# Reading a minibinder interface on a Legionella periplasmic protein

A lone tryptophan stands out among the lysines, arginines and leucines of a mostly helical site on the envelope stress induced periplasmic protein from Legionella. That protein is the target, and the binder is a 77-residue minibinder.

Target sequence: MSLTKNQEEIIMNKKTVWLTAAALSVMIGQVSFAATESSKSRPCTCHHNAQRLSEKLNLTTEQKAQIKTIRAQTHHQLKTANEQLKALKLKINALANNDKVDEDKLNTLITQRNNVKGAMLKKEVMMQNQIYNTLTAQQKFRYKELKAKWATKKNS

Starting binder sequence: PKDIIPLENPDEFIDLMIEYVKEHYDSDGDPSEILSNMEDEDLQNVIDEVYEEYGIDEIEDEEMQEFLLYLIKYKLS

A model of the two together, with the target as the first chain:
């Protein structure tokens, strides 16, 4: 089990720089995530923390596929929005490096940025509503309880 | 200790990323701005470290992990 200290560890370190390596190091020692842990899986997999929505709501296979499809539809819009926002950020930052800021151009760029962010907020809300509507009434009730619990720990 | 599902409560996940930057980066800067200026690889590294630091299940589907990265970038913009 182990993993992997060979190419998987190195590749896991490179693609999984997320693993622990953070910039450093060496010792990986862990992890992987591979394929099928479900059956005799490693007992320390993160699945045992029960943090997946499918486990907390007992989603059916069809609901999981629907939710993935809904998120995938938004994924491409999000990639486009991020590219637009990055380009706008560069243009806006560049205006500051002049002896005098062209305020009309700055206002135009800010308006464009706000429009991209507003359109994406709408898409996010619509995506969340589509996901919500894949749920049964009992799942919706449990989902609202989870959301309220998360909000109370953060903002109350 | 955190009951966070990143794709469902990304704002809470971002708060953990901000906390992580405060604890592990020696910087006087605003953690949110530090995160928003990271390149994708560095931002993904922070996401992965937050999974491990706070015991959060990672997303196994690569497309959905990339979706989370882009969602976080958008929310930090």
């Amino acid at each position: 089990m182990s993993l992997t200290k060979n190419q998987e560890e190195i590749i896991m370190n490179k693609k999984t720089v997320w693993l622990t390596a953070a910039a450093l190091s060496v010792m990986i020692g862990q992890v992987s995530f591979a394929a099928t842990e479900s059956s005799k899986s490693r007992p320390c997999t993160c699945h045992h923390n029960a943090q997946r929505l499918s486990e907390k709501l007992n989603l059916t296979t069809e609901q999981k596929a629907q939710i993935k499809t809904i998120r995938a539809q938004t994924h491409h819009q999000l990639k486009t929005a991020n590219e637009q926002l990055k380009a706008l950020k560069l243009k806006i930052n560049a205006l500051a490096n002049n002896d005098k800021v062209d305020e009309d151009k700055l206002n135009t760029l800010i308006t464009q940025r706000n429009n991209v962010k507003g359109a994406m907020l709408k898409k996010e809300v619509m995506m969340q509503n589509q996901i919500y509507n894949t749920l049964t009434a009992q799942q919706k009730f449990r989902y609202k309880e989870l959301k309220a619990k998360w909000a109370t720990k953060k903002n109350s | 200790p955190k009951d966070i599902i990143p794709l469902e409560n990304p704002d809470e996940f971002i708060d953990l990323m901000i906390e992580y930057v405060k604890e592990h980066y020696d910087s006087d800067g605003d953690p949110s701005e530090i995160l928003s200026n990271m390149e994708d690889e560095d931002l993904q590294n922070v996401i992965d470290e937050v999974y491990e630091e706070y015991g959060i299940d990672e997303i196994e589907d690569e497309e959905m992990q990339e979706f989370l990265l882009y969602l976080i970038k958008y929310k930090l913009s």

All structures and binding effects described here are computed, not measured.

In the starting model, the binder's N-terminal loop lies against target L53, R71 and W150, a later loop meets target Q51 and R52, and helix 4 runs along target H75, L78 and N82. Each mutant is made from the parent sequence, meaning the best design up to that point, and compared with it. All mutations are in the binder, and target residues are always marked as such.

## The N-terminal loop and the helices around the interface

What happens when E8K reverses a charge in the N-terminal loop?

Result: The mutant scores far below the parent sequence and is set aside. E8 forms a salt bridge with target R71, hydrogen bonds to target Y143 and, through its backbone, to target K147, and rests against target L53 and W150. With lysine, the complex cannot be modelled reliably. A positive charge facing an arginine probably turns attraction into repulsion.

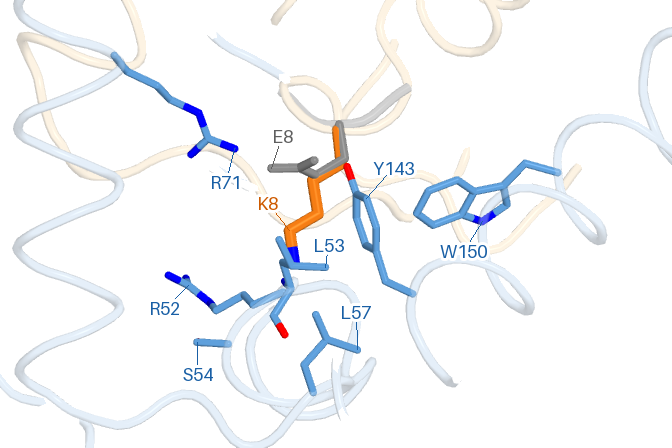
E8K near target L53, R71, Y143 and W150, with the old side chain in gray, the new one in orange and target residues in blue. Throughout, dashed lines are the polar contacts of just the one model drawn; only those that persist from model to model count as bonds in the text.

How does E52M, an acid exchanged for a hydrophobic side chain in helix 3, fare?

Result: It ranks far worse, so E52 stays. The glutamate has no persistent partner on the target, yet the mutant has no dependable binding mode. Direct contacts do not explain the loss.

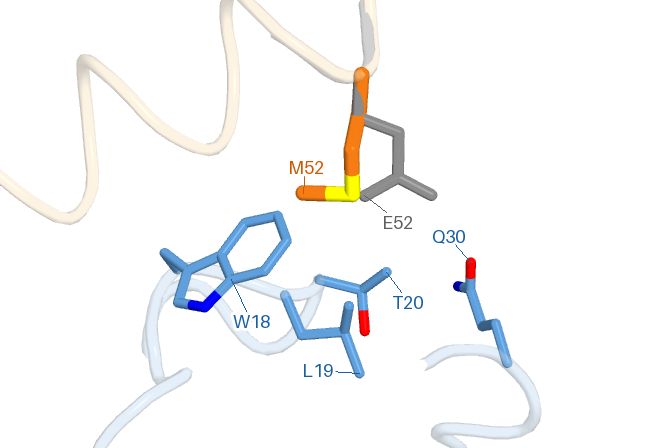
E52M, shown with target W18, L19, T20 and Q30.

What does E12N, a shorter and neutral side chain in helix 1, do?

Result: The modelled interface improves, and E12N enters the parent sequence. Both side chains only graze target W150 and K154, and the binder settles into a different position. With such similar local contacts, the cause of the gain is unclear.

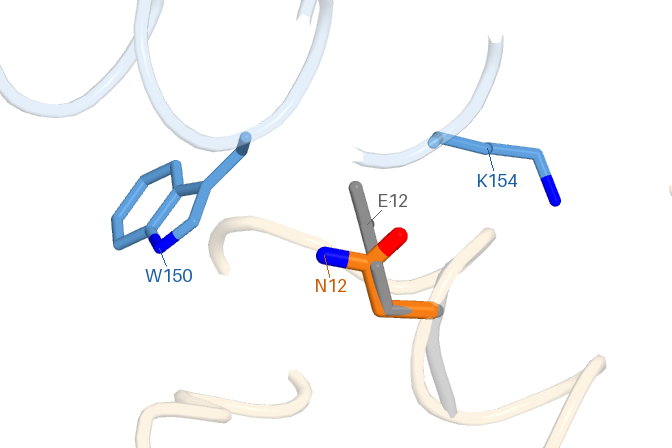
E12N beside target W150 and K154.

Where does Y20Q, which replaces a ring in helix 1 with an amide, rank?

Result: It falls far below the parent sequence and is dropped. Y20 makes only glancing contact with target K14, but with glutamine the binder's placement becomes uncertain. The ring may support the binder's own fold, since so light a contact hardly accounts for the effect.

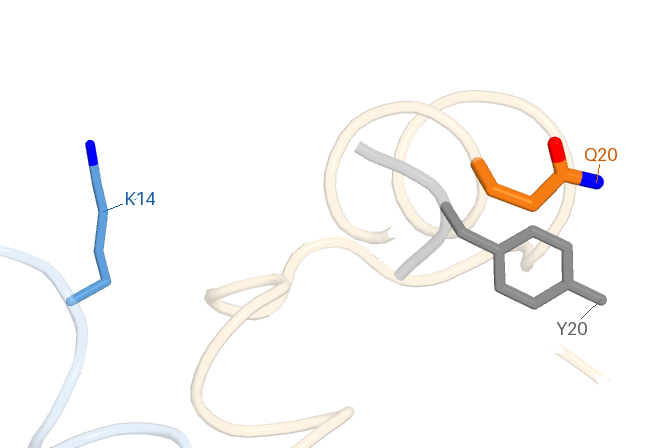
Y20Q beside target K14.

What follows when E52P puts a proline into helix 3?

Result: The mutant underperforms in silico and is not kept. Position 52 still makes no lasting target contact, but the binder moves. I4 gains contact with target L53, and E8 with target M127 and Q128, while I5 leaves target Q51 and R52 and D3 loses its backbone hydrogen bond to target W150. Proline may distort the helix, although the larger loss with methionine suggests that removing glutamate matters in itself.

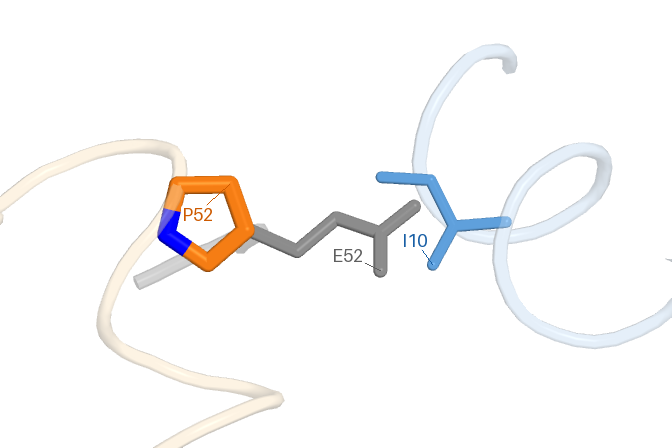
E52P, shown with target I10.

How do two loop mutations, L7R and Y25F, perform together?

Result: The pair is predicted to destabilize the complex severely, and neither is retained. In the parent sequence, L7 leans on target R71 and Y25 on target K14, whereas the mutant gives no trustworthy arrangement. An arginine beside target R71 could be repelled, but that effect cannot be separated from the loss of the tyrosine hydroxyl.

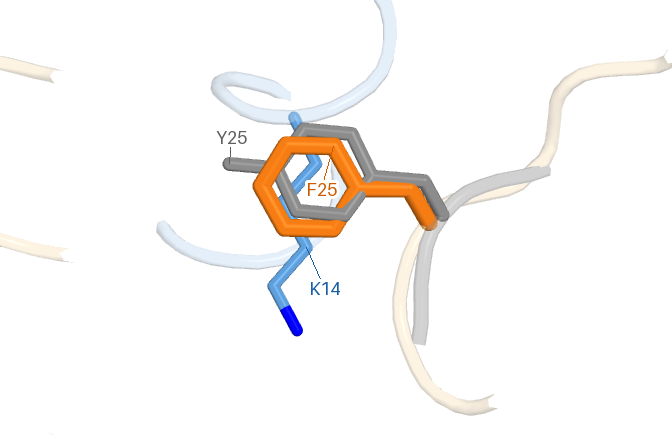
Y25F beside target K14.

What about I5D, which trades a hydrophobic side chain for a small acid in the N-terminal loop?

Result: It scores above the parent sequence and is carried forward with E12N. I5 lies against target Q51, R52, L53, K56 and W150. D5 keeps contact with target R52 and W150 and adds a hydrogen bond to the backbone of target L53. As the binder shifts, the backbones of D57 and E58 hydrogen bond to target R52, which loses its salt bridge with binder E60. Aspartate plausibly suits this basic patch because it brings both a negative charge and a hydrogen bond acceptor.

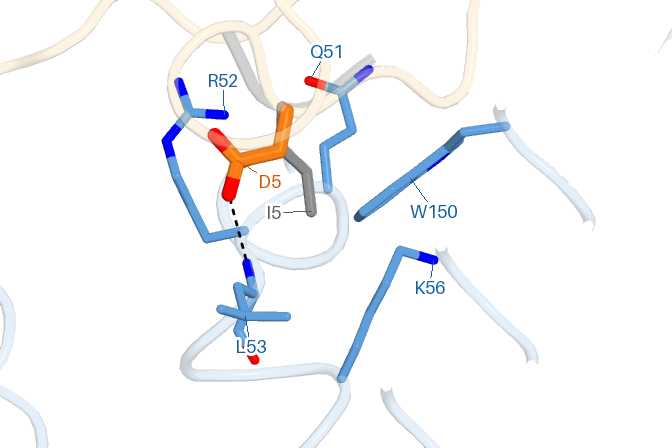
I5D among target Q51, R52, L53, K56 and W150.

## Helix 4 and its flanking loops

What is the effect of changing both terminal loops, with I4L and S77W?

Result: The modelled interface deteriorates sharply, and both mutations are discarded. I4 only brushes target Q51, R52 and W150, while the backbone of S77 hydrogen bonds to target K117. The mutant cannot be placed with confidence. Tryptophan's bulk or leucine's different branching could be responsible.

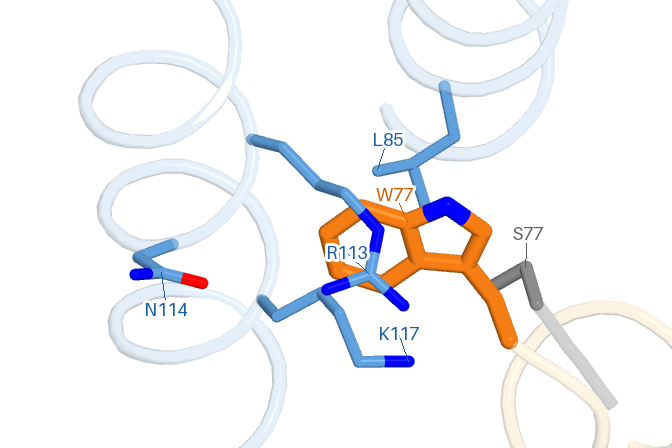
S77W near target L85, R113, N114 and K117.

How does Y74T, a small branched side chain in helix 4, compare?

Result: It ranks far worse, and tyrosine remains. Y74 nestles against target L78, L85 and M120, hydrogen bonds to the backbone of target K117 and L121, and uses its own backbone to bond to target N82. No convincing complex emerges with threonine, which is probably too short to cover this hydrophobic patch.

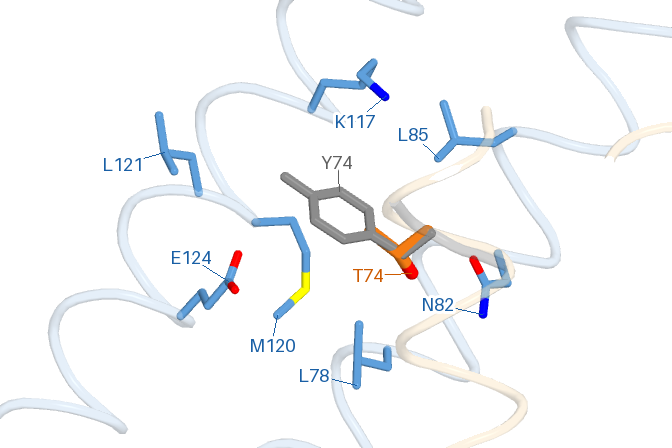
Y74T among target L78, N82, L85, K117 and M120.

What does I56T do in the loop leading to helix 4?

Result: The mutant underperforms by a wide margin in silico, so I56 is retained. Isoleucine skims target Q51, and threonine holds no consistent contact. The binder shifts, separating K2 from target Q51, N12 from target K154 and S36 from target K89. Isoleucine may help shape the loop whose backbone meets the target.

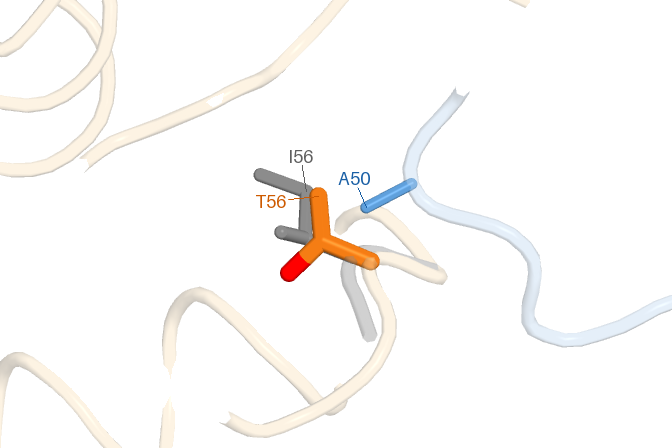
I56T near target A50.

How does D61L, just before helix 4, fare alongside K73Y within it?

Result: Together they score far below the parent sequence and are left behind. D61 forms a salt bridge with target K68, and K73 just reaches target N82. The mutant has no well-defined position on the target. Leucine cannot make that salt bridge, which is a plausible cost, but the new tyrosine may also contribute.

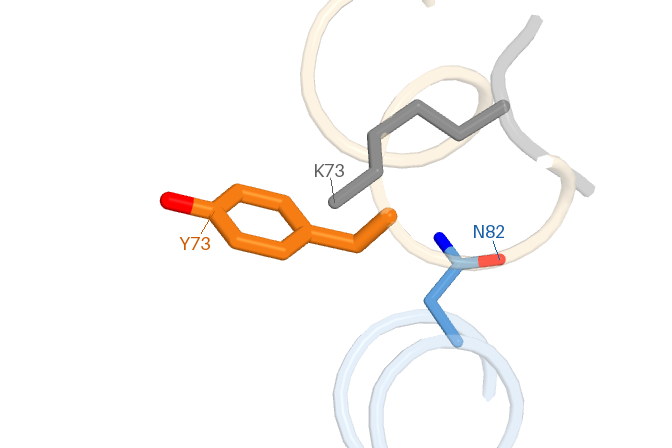
K73Y beside target N82.

What happens when I56T is combined with I59V in the same loop?

Result: This mutant ranks far worse, leaving the parent sequence unchanged. T56 lightly touches target Q7 and A50 instead of Q51, and V59 loses isoleucine's faint contact with target R52. In the shifted complex, K2 parts from target Q51 and D5 from target R52 and L53. Since I56T alone causes a large drop, the role of I59V remains uncertain.

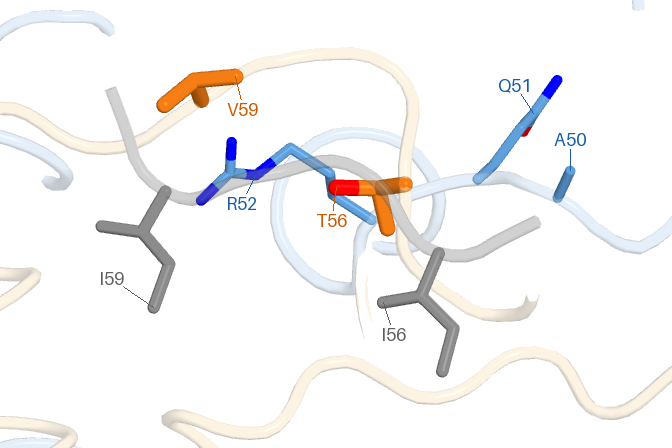
I56T and I59V near target A50, Q51 and R52.

What does Y74F, which removes a hydroxyl from helix 4, do to the ranking?

Result: It scores about level with the parent sequence, which keeps Y74. Phenylalanine preserves the contacts with target L78, L85 and M120 and the backbone bond to target N82. It rests against target K117, but the hydrogen bonds to the backbone of target K117 and L121 disappear, as does the one from S36 to target K89. Set beside Y74T, this suggests that the ring matters more than the hydroxyl.

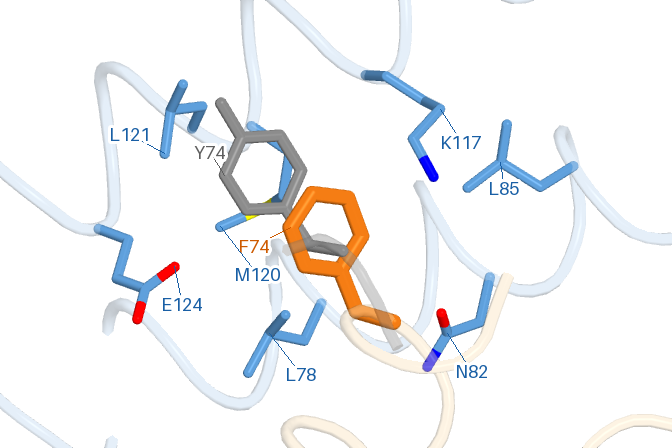
Y74F among target L78, L85, K117, M120 and L121.

How does E63N, a neutral amide early in helix 4, perform?

Result: It is predicted to destabilize the complex greatly and is not adopted. E63 has only marginal contact with target K68, A72 and H75, yet the mutant yields no reliable model of binding. General attraction to a basic surface may play a part, but no specific contact explains the loss.

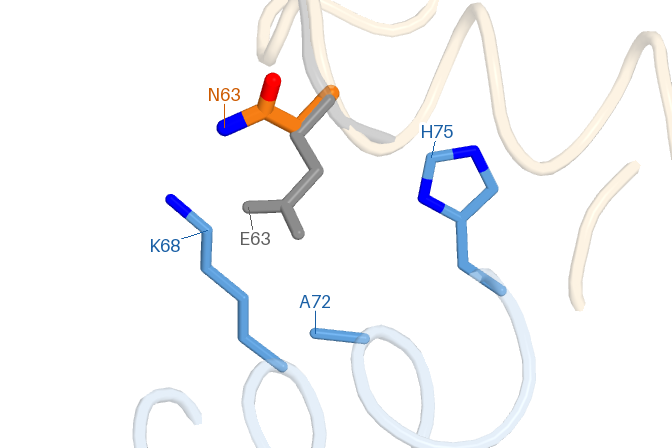
E63N near target K68, A72 and H75.

What comes of pairing N12E, a return to glutamate in helix 1, with Y70N in helix 4?

Result: The pair outperforms the parent sequence in silico, and both mutations are kept. Y70 lies against target H75 and K79. N70 gives up target K79 but adds a hydrogen bond to target H75, keeping the backbone bond to target N82. N12, which by now bonds to the backbone of target W150 and touches target K154, becomes a glutamate with no regular partner.

The binder also shifts: Y74 gains contact with target E124, while S36 leaves target K89 and M64 leaves target A72. The new bond to histidine is an appealing explanation, especially as glutamate ranks below asparagine at position 12 in the starting background. However, neither mutation is tested alone in this parent sequence, so the credit belongs to the pair.

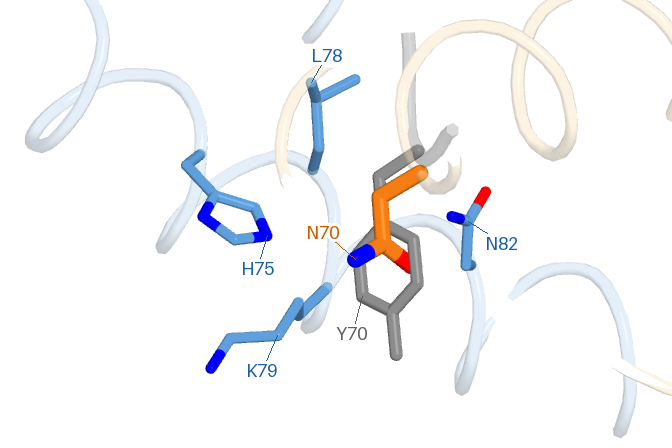
Y70N among target H75, L78, K79 and N82.

Where does Y74W, a larger aromatic side chain in helix 4, land?

Result: The modelled interface deteriorates greatly, so Y74 stays. Tyrosine fits against target L78, L85, M120 and E124 and bonds to the backbone of target K117, whereas tryptophan leaves the binding geometry unresolved. Taken with threonine and phenylalanine, this suggests a space suited to a single six-membered ring.

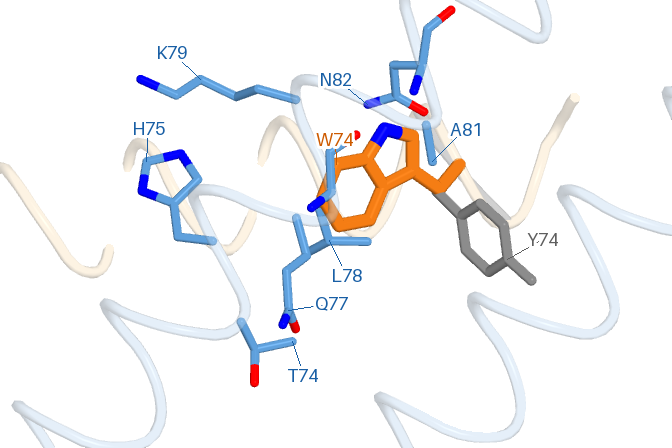
Y74W, shown with target H75, L78, K79, A81 and N82.

## The interface as a whole

The best design carries I5D and Y70N, with position 12 back at its original glutamate. It ranks far better than the start, and its interface is predicted with confidence.

Final binder sequence: PKDIDPLENPDEFIDLMIEYVKEHYDSDGDPSEILSNMEDEDLQNVIDEVYEEYGIDEIEDEEMQEFLLNLIKYKLS

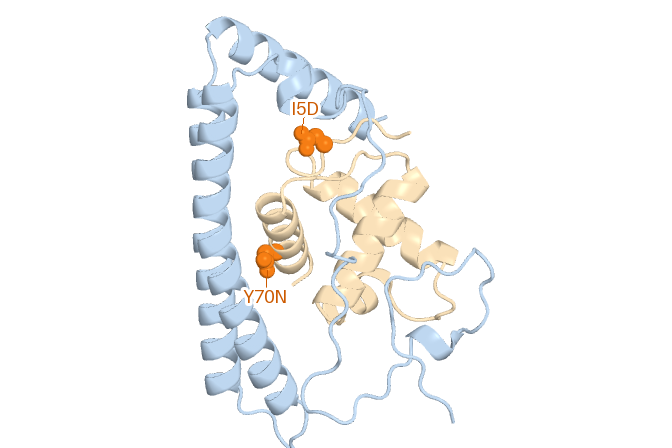
The whole final complex, with the target in pale blue, the binder in pale orange and the side chains changed by I5D and Y70N as orange spheres.

In the N-terminal loop, the predictions favor acids facing the target's basic residues: D3 at target K56, D5 at target R52 and the L53 backbone, and E8 at target R71 and Y143. In the loop before helix 4, they favor backbone hydrogen bonds from G55, D57 and E58 to the target's Q51–R52 segment, with isoleucine at position 56 and D61 paired with target K68.

Along helix 4, the favored design sets hydrophobic F67 and L71 against target L78 and pairs K75 with target E124. Position 74 calls for tyrosine or phenylalanine. A small polar asparagine at position 70 appears to suit target H75, though its support comes from a double mutant.

The predictions argue against lysine at position 8, threonine at position 56, and threonine or tryptophan at position 74. They also favor keeping Y20, E52 and E63, because a residue with little target contact is not necessarily free to change.